# Exploring a nanobody interface with a Bet v I family protein

The nanobody covers a surface of helices and neighbouring loops, where nonpolar side chains mix with glycines and polar or charged groups. This surface belongs to a Bet v I/Major latex protein domain-containing protein from Magnoliidae.

Target sequence: MAAAKGFTLELESPVAPRRLFHASVTDAHNLIPKIMARVVVSGEMIQGNGEVGSVKQFKFTEVIPFKHVSERVDQLDKEKLHYSYSVIEGANVGTKLLSSVYHIKFEPSGTIEEGCSYKLSAEYTPMEGQEVTDEDVQTGKQGALGMVKAVEGYLLANPDVYA

Starting nanobody: QVQLVESGGGLVQAGGSLRLSCAASGFLGFFAEVAWYRQAPGKEREWVAAILINGGYKRYADSVKGRFTISRDNAKNTVYLQMNSLKPEDTAVYYCNVKNQGPNGELENYWGQGTQVTVSA

Computed backbone of the complex, before any changes:
Amino acid sequence: MAAAKGFTLELESPVAPRRLFHASVTDAHNLIPKIMARVVVSGEMIQGNGEVGSVKQFKFTEVIPFKHVSERVDQLDKEKLHYSYSVIEGANVGTKLLSSVYHIKFEPSGTIEEGCSYKLSAEYTPMEGQEVTDEDVQTGKQGALGMVKAVEGYLLANPDVYA
Amino acid sequence: QVQLVESGGGLVQAGGSLRLSCAASGFLGFFAEVAWYRQAPGKEREWVAAILINGGYKRYADSVKGRFTISRDNAKNTVYLQMNSLKPEDTAVYYCNVKNQGPNGELENYWGQGTQVTVSA
Repeated sequence: MAAAKGFTLELESPVAPRRLFHASVTDAHNLIPKIMARVVVSGEMIQGNGEVGSVKQFKFTEVIPFKHVSERVDQLDKEKLHYSYSVIEGANVGTKLLSSVYHIKFEPSGTIEEGCSYKLSAEYTPMEGQEVTDEDVQTGKQGALGMVKAVEGYLLANPDVYA
Repeated sequence: QVQLVESGGGLVQAGGSLRLSCAASGFLGFFAEVAWYRQAPGKEREWVAAILINGGYKRYADSVKGRFTISRDNAKNTVYLQMNSLKPEDTAVYYCNVKNQGPNGELENYWGQGTQVTVSA
């Protein structure tokens, strides 16, 4: 079995942890298509109501080389603001990757008053005979960063939303 | 706002190469898309290639796949189009286009002035 490869991403945001959590996790399927319309056509909870075992599906515009991604909720702790999910369809899962797993934590910032320390880790397991390249990892990291920065930008421009 | 300056056009023989540059000034949203279009005399402007600025995804028109490569240098805020194995039918004015997105999802669209590419037989 090939070794997992992945990344960590940490950033400090002036947006409060619970606000960022709600926008980027629990309501993401509604928000993301609105604020990332160049990239995301739609988001839908195709299974469940957001609890562990639920599946979210995001459909993409032609700027993304695959038509959708489906994400299964693996862990959801609304008190500690910990979230984990697995990509179960799309983003090379089933072709190049056996699994793609993400863990996200939202904590009070140590440097920005009322802000959030956003911490994400990703782990990619290649299918047999495949290799996760540095370019694959960088593409995943850029996608994750882009999503949270879009959500952050929206929340900063709209201080009453999810307040 | 965003201003675009193309460069690198010129006259080249069939089979030759050119590299076009598109330098952007101003703010680009994280997932802005930069594209190259071209327009030959008497024809409609056609899409050639595109790159999603920070997502890294690249797309190409069928007519240029395998010959053209789009890339970026975020340190210089510049996108390149490397054009290899050029053919006379690649002769056109090449335009840089940016599709930008504001924080509320507002769509913005900017064009450069164009740079002439001429491929002689």

All structures and outcomes are computed rather than measured, so the effects on binding are predictions that no experiment has tested. Numbering is sequential along each chain, without an antibody scheme. Every substitution is in the binder, and each mutant is compared with the parent sequence, the best design up to that point.

## 1. E33Q

Q: What happens when E33Q removes a negative charge from CDR1?

A: The mutant is strongly disfavored by the calculation and is set aside. Binder E33 only grazes target V63, yet with glutamine the nanobody cannot be placed reliably. The charge may matter, but this faint contact does not explain why.

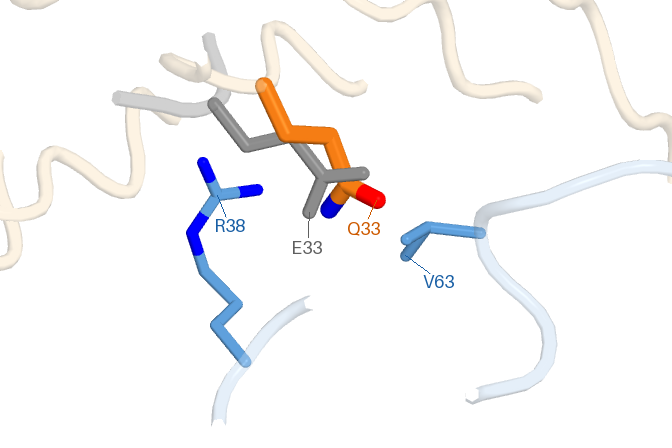
E33Q near target R38 and V63, with the old side chain in gray, the new one in orange and target residues in blue. Each close-up shows one of several predicted models, with close polar atoms joined by dashes; some don't hold up in repeat predictions, and the text doesn't count them.

## 2. N100D and E108L

Q: How do N100D and E108L fare together in CDR3?

A: The modelled interface improves, and both enter the parent sequence. Binder N100 has no lasting target contact, whereas D100 brushes target R38, whose positive charge could suit aspartate. Binder position 108 engages the target neither before nor after, while binder N54 gains packing against target Q142. Neither substitution can be credited alone.

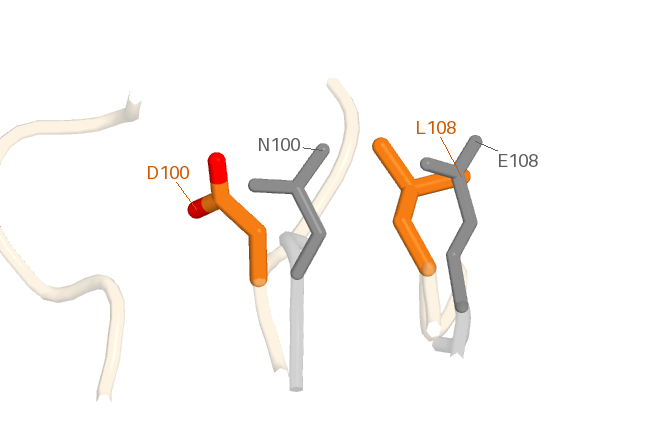
N100D and E108L, with no target residue close enough to draw.

## 3. F30V

Q: What follows when F30V trades a CDR1 ring for a small branched side chain?

A: This is a better predicted binder, so V30 is carried forward. Phenylalanine lies against target L145, G146 and K149, while valine meets target Q142. Binder F31 now reaches target M147, and binder N54 rests on target T139 and hydrogen-bonds to its backbone. The smaller residue may let its neighbours settle against the helix.

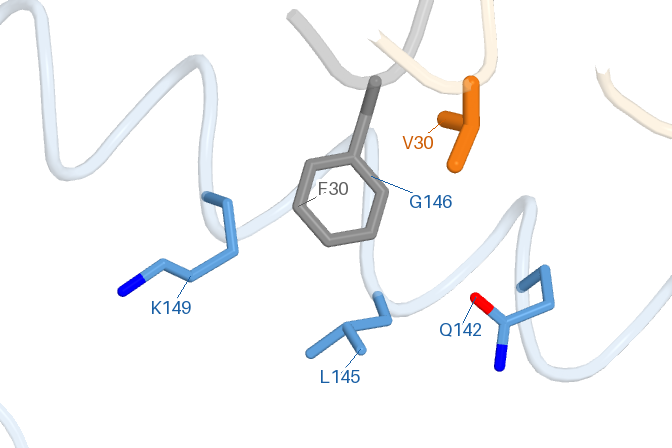
F30V beside target Q142, L145, G146 and K149.

## 4. K58T

Q: What does K58T do in CDR2?

A: The calculation finds little difference, and K58 stays. Neither lysine nor threonine holds a contact with the target, which may explain the tolerance. Nearby, binder L52 gains packing with target V63, while binder Y57 loses it with target V63 and I64.

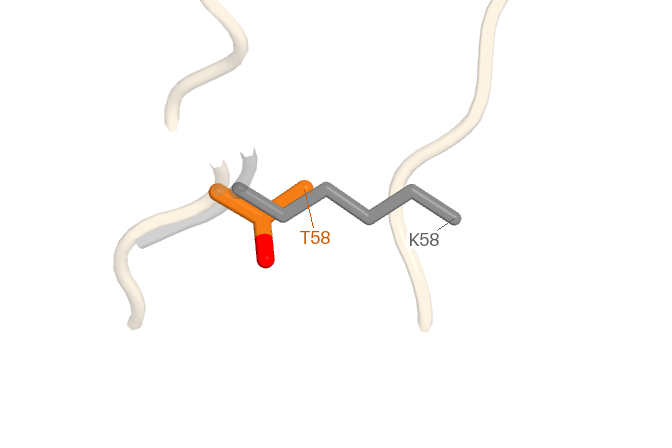
K58T, with no target residue near enough to show.

## 5. Y57F and D100I

Q: What comes of pairing Y57F in CDR2 with D100I in CDR3?

A: The modelled interface deteriorates sharply, and neither is kept. In the parent sequence, Y57 rests on target V63, I64 and P65, and D100 lightly touches target R38. The mutant has no dependable binding arrangement. Losing the hydroxyl, the negative charge or both could be responsible.

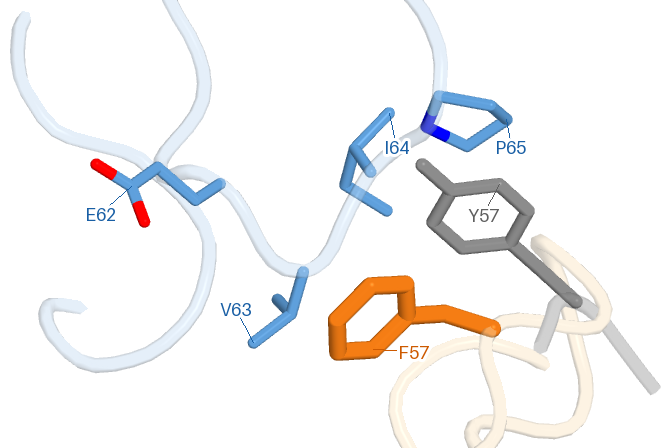
Y57F beside target E62, V63, I64 and P65.

## 6. N54R

Q: How does the design respond to N54R in CDR2?

A: It becomes a far poorer predicted binder, so N54 remains. Asparagine sits against target T139 and Q142 and hydrogen-bonds to the backbone of the former. With arginine, the nanobody's placement is uncertain. A long, charged side chain may fit badly so close to the helix.

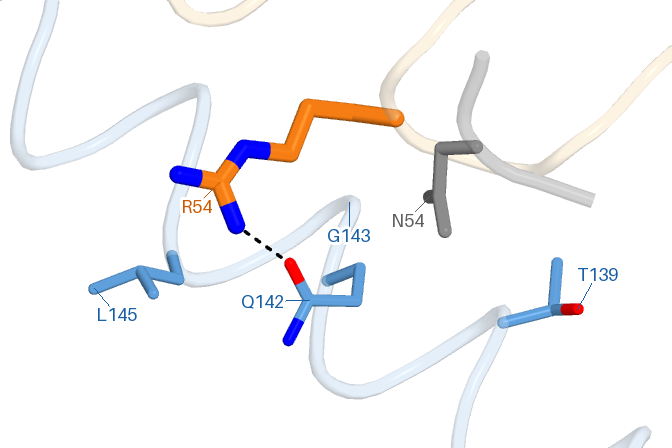
N54R with target T139, Q142, G143 and L145.

## 7. N109D

Q: What if N109D adds a negative charge to CDR3?

A: The calculation strongly disfavors it, and the parent sequence stands. Neither residue contacts the target steadily, so the effect appears indirect. Binder F31 loses its backbone hydrogen bond to target R38, and binder N54 releases target T139. Gains elsewhere, including a salt bridge from binder E33 to target R38, apparently do not compensate.

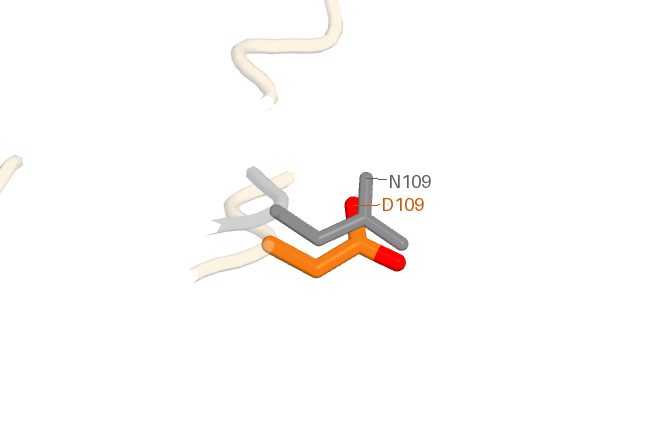
N109D, with no target residue within drawing distance.

## 8. Y57L

Q: What is the effect of Y57L alone in CDR2?

A: The result is a much poorer predicted binder, and tyrosine is retained. Its packing against target V63, I64 and P65 gives way to a complex that cannot be modelled with confidence. This nonpolar loop may prefer a broad ring, although leucine also lacks the hydroxyl, so the two features are not separated.

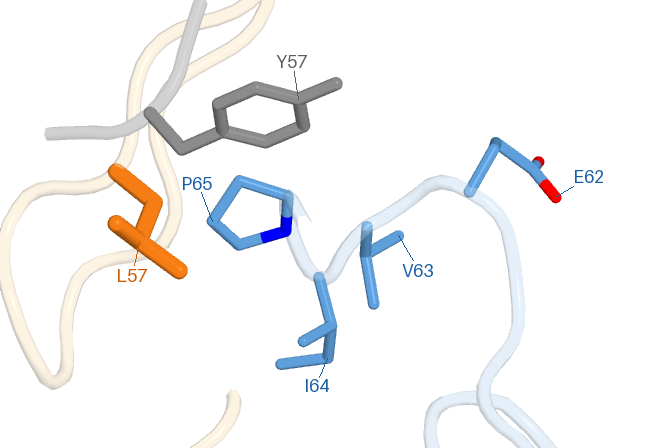
Y57L next to target E62, V63, I64 and P65.

## 9. G55F and Q101P

Q: How does G55F in CDR2 combine with Q101P in CDR3?

A: The pair is disfavored by the calculation and dropped. Binder G55 scarcely reaches target T139, whereas F55 lies against target Q142 and G143. Binder Q101 contacts target M36 and hydrogen-bonds to target R38, but proline offers only packing against that arginine. Binder F31 also loses its backbone bond to target R38 and its contact with target G143 and M147. These losses may outweigh the new packing, though either substitution could cause them.

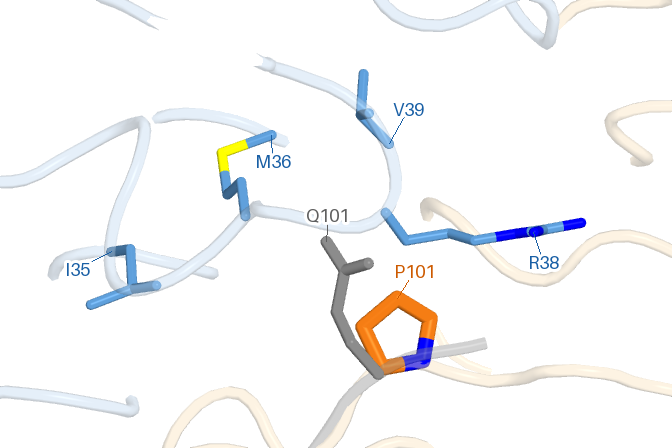
Q101P among target I35, M36, R38 and V39.

## 10. D100S

Q: What happens when D100S puts a small, neutral side chain in CDR3?

A: The modelled interface deteriorates greatly, so D100 stays. Both residues only skim target R38. Elsewhere, binder N54 loses its hold on target T139, while binder V30 gains contact with target G146 and A150. Aspartate may supply an attraction to the arginine that serine cannot, even without close contact.

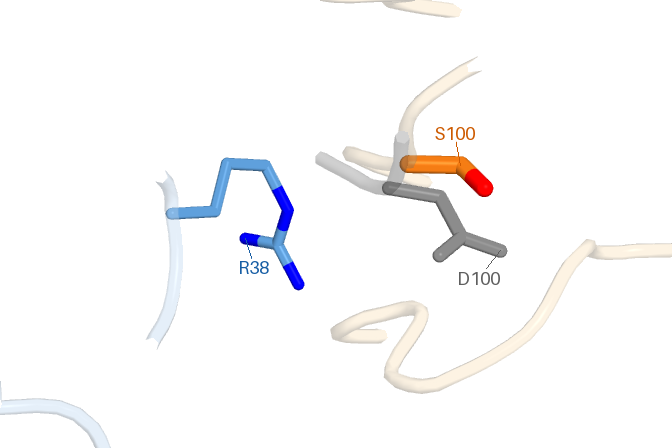
D100S near target R38.

## 11. F31W and R59S

Q: What results from F31W in CDR1 together with R59S in CDR2?

A: This mutant is heavily disfavored by the calculation and goes no further. Binder F31 nestles among target M36, G143, G146 and M147, with a backbone hydrogen bond to target R38. Binder R59 lies along target E62 and bonds to its backbone. No reliable placement survives the substitutions. Tryptophan may crowd its site, or serine may be too short to replace arginine.

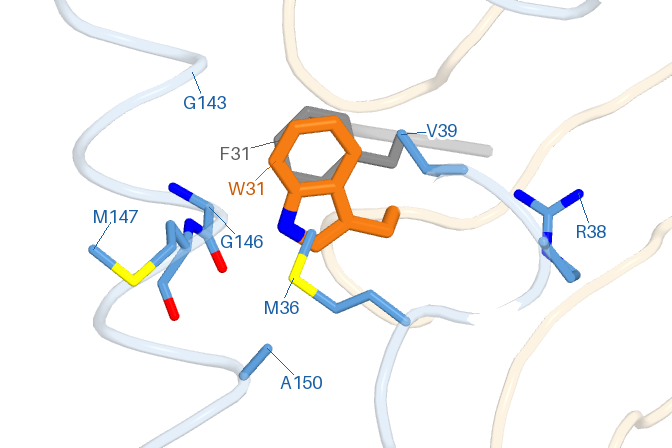
F31W among target M36, R38, V39, G143, G146, M147 and A150.

## 12. L52V

Q: What does shortening a CDR2 side chain with L52V do?

A: It gives a poorer predicted binder and is not adopted. Leucine lightly touches target V63 and I64, while valine sits more firmly against target V63. However, binder F31 loses contact with target M147, and binder Q101 loses its hydrogen bond to target R38. The local gain may come at the cost of fit elsewhere.

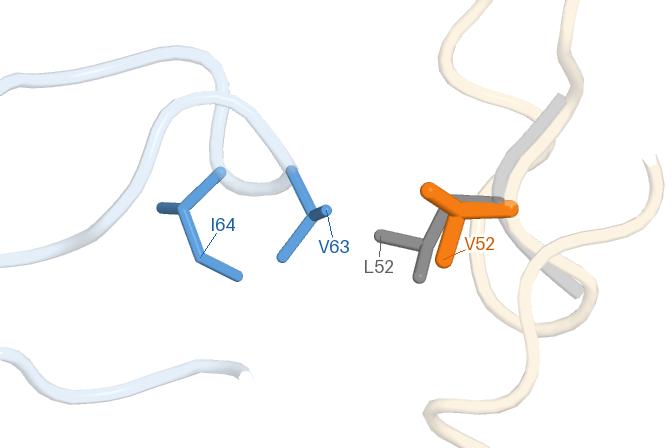
L52V beside target V63 and I64.

## 13. L52F

Q: What does enlarging the same side chain with L52F do?

A: The modelled interface deteriorates severely, and L52 is kept. In place of leucine's light touch, the ring presses against target V39, V63 and I64. Despite some new polar contacts, the hydrogen bonds from binder F31 to target R38 and binder N54 to target T139 disappear. With valine also disfavored, leucine's intermediate size seems to suit this space.

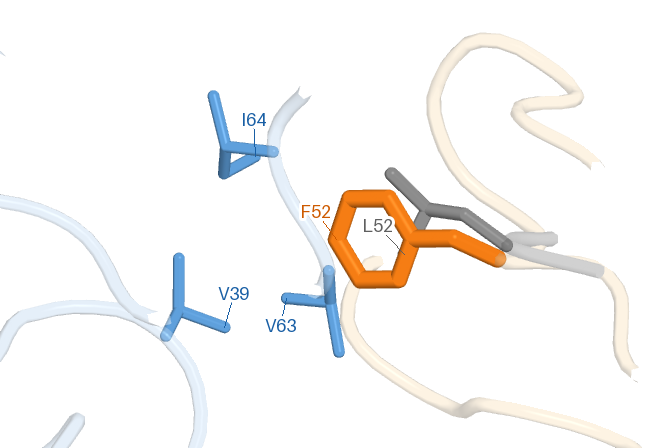
L52F beside target V39, V63 and I64.

## 14. G55L

Q: What follows when G55L adds a nonpolar side chain to CDR2?

A: The calculation favors this mutant, which becomes the parent sequence. Where glycine hardly meets target T139, leucine packs against target T139 and Q142 and makes a backbone hydrogen bond to the threonine. Binder N54 gives up its contacts with target T139, but binder Y57 now reaches it, and binder V30 gains target L145 and G146. Leucine plausibly fills space that glycine leaves empty beside the helix.

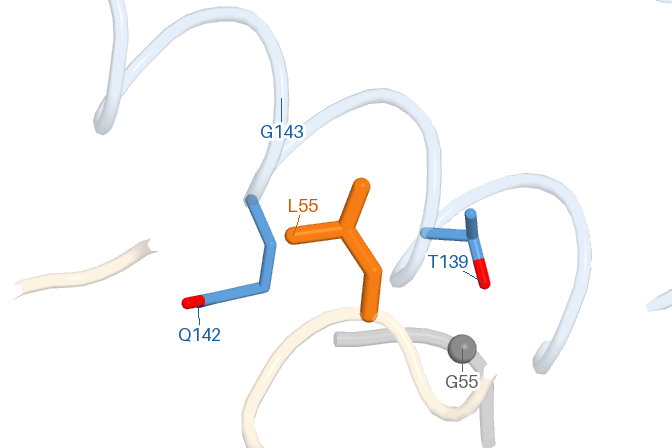
G55L with target T139, Q142 and G143.

## 15. D100G and N104K

Q: How do D100G and N104K act together in CDR3?

A: They yield a far poorer predicted binder, and both are discarded. In the current parent sequence, D100 forms a salt bridge with target R38, and N104 hydrogen-bonds to target N158. Glycine merely grazes the arginine, and lysine only brushes target Y154, A157 and N158. Losing these polar interactions probably matters, but their shares are unknown.

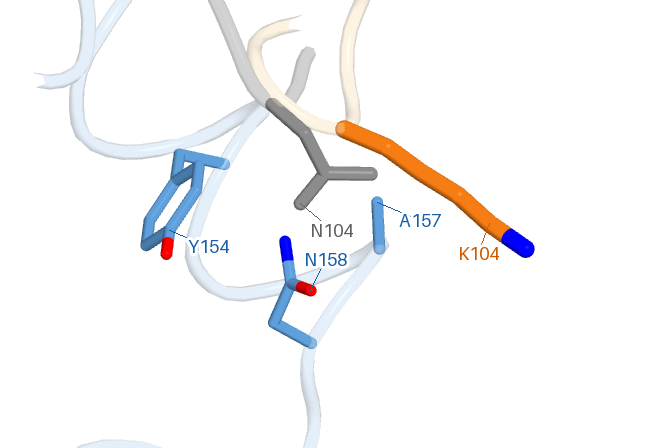
N104K near target Y154, A157 and N158.

## 16. P103Y

Q: What if P103Y places an aromatic ring in CDR3?

A: The substitution is disfavored by the calculation, so proline remains. Packing shifts from target A157 with proline to target G153 with tyrosine. Binder Q101 gains contacts with target R38, but binder D100 loses its salt bridge there. Proline's rigidity may help hold the loop in a shape that supports this pairing.

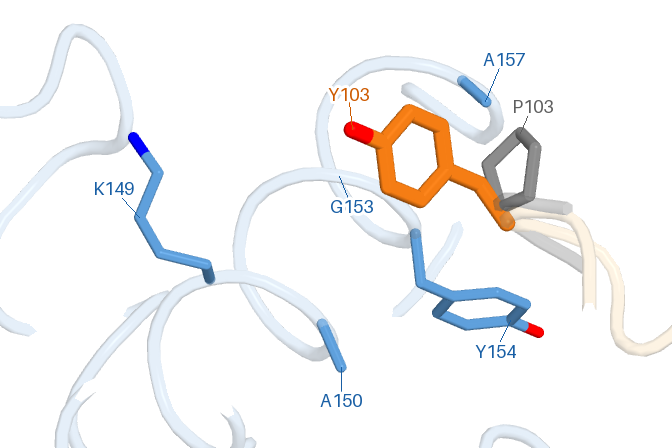
P103Y with target K149, A150, G153, Y154 and A157.

## The resulting design

The best design carries F30V, G55L, N100D and E108L. It is a far better predicted binder than the starting nanobody, and its interface is modelled with confidence.

Final nanobody: QVQLVESGGGLVQAGGSLRLSCAASGFLGVFAEVAWYRQAPGKEREWVAAILINLGYKRYADSVKGRFTISRDNAKNTVYLQMNSLKPEDTAVYYCNVKDQGPNGELLNYWGQGTQVTVSA

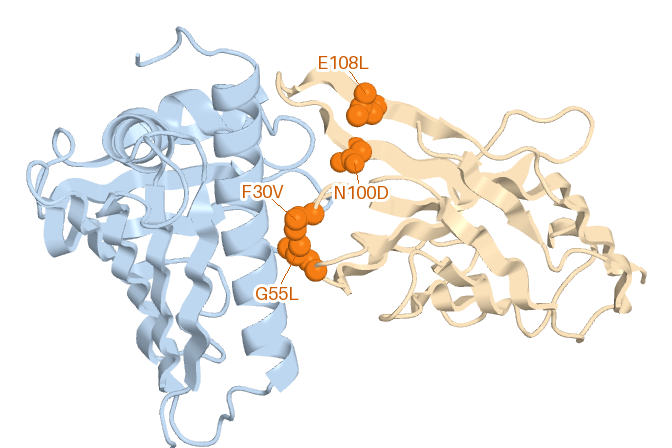
The whole final complex, with the target in pale blue, the binder in pale orange and side chains that differ from the start as orange spheres.

## What does this target want from a binder?

Along the target helix from T139 to G146, the predictions favor nonpolar side chains of suitable size: compact V30, aromatic F31 and branched L55 on the binder, beside a short, polar N54. At the target loop from E62 to P65, they favor binder Y57 and a medium-sized L52, with binder R59 adding packing.

Target R38 is a hub for polar contacts. The preferred model gives it a negative partner in binder D100, backbone hydrogen bonds from binder F31 and K99, and packing from binder L107. Nearby, binder Q101 bonds to the backbone of target I35, binder P103 rests on target A157, and binder N104 bonds to target N158.

The predictions argue against arginine at binder position 54, leucine at 57, serine at 100, tyrosine at 103, and valine or phenylalanine at 52. They also favor keeping binder E33 and N109, despite little or no direct contact. Extra packing at one position is not enough: the favored designs gain it while keeping the polar interactions around target R38.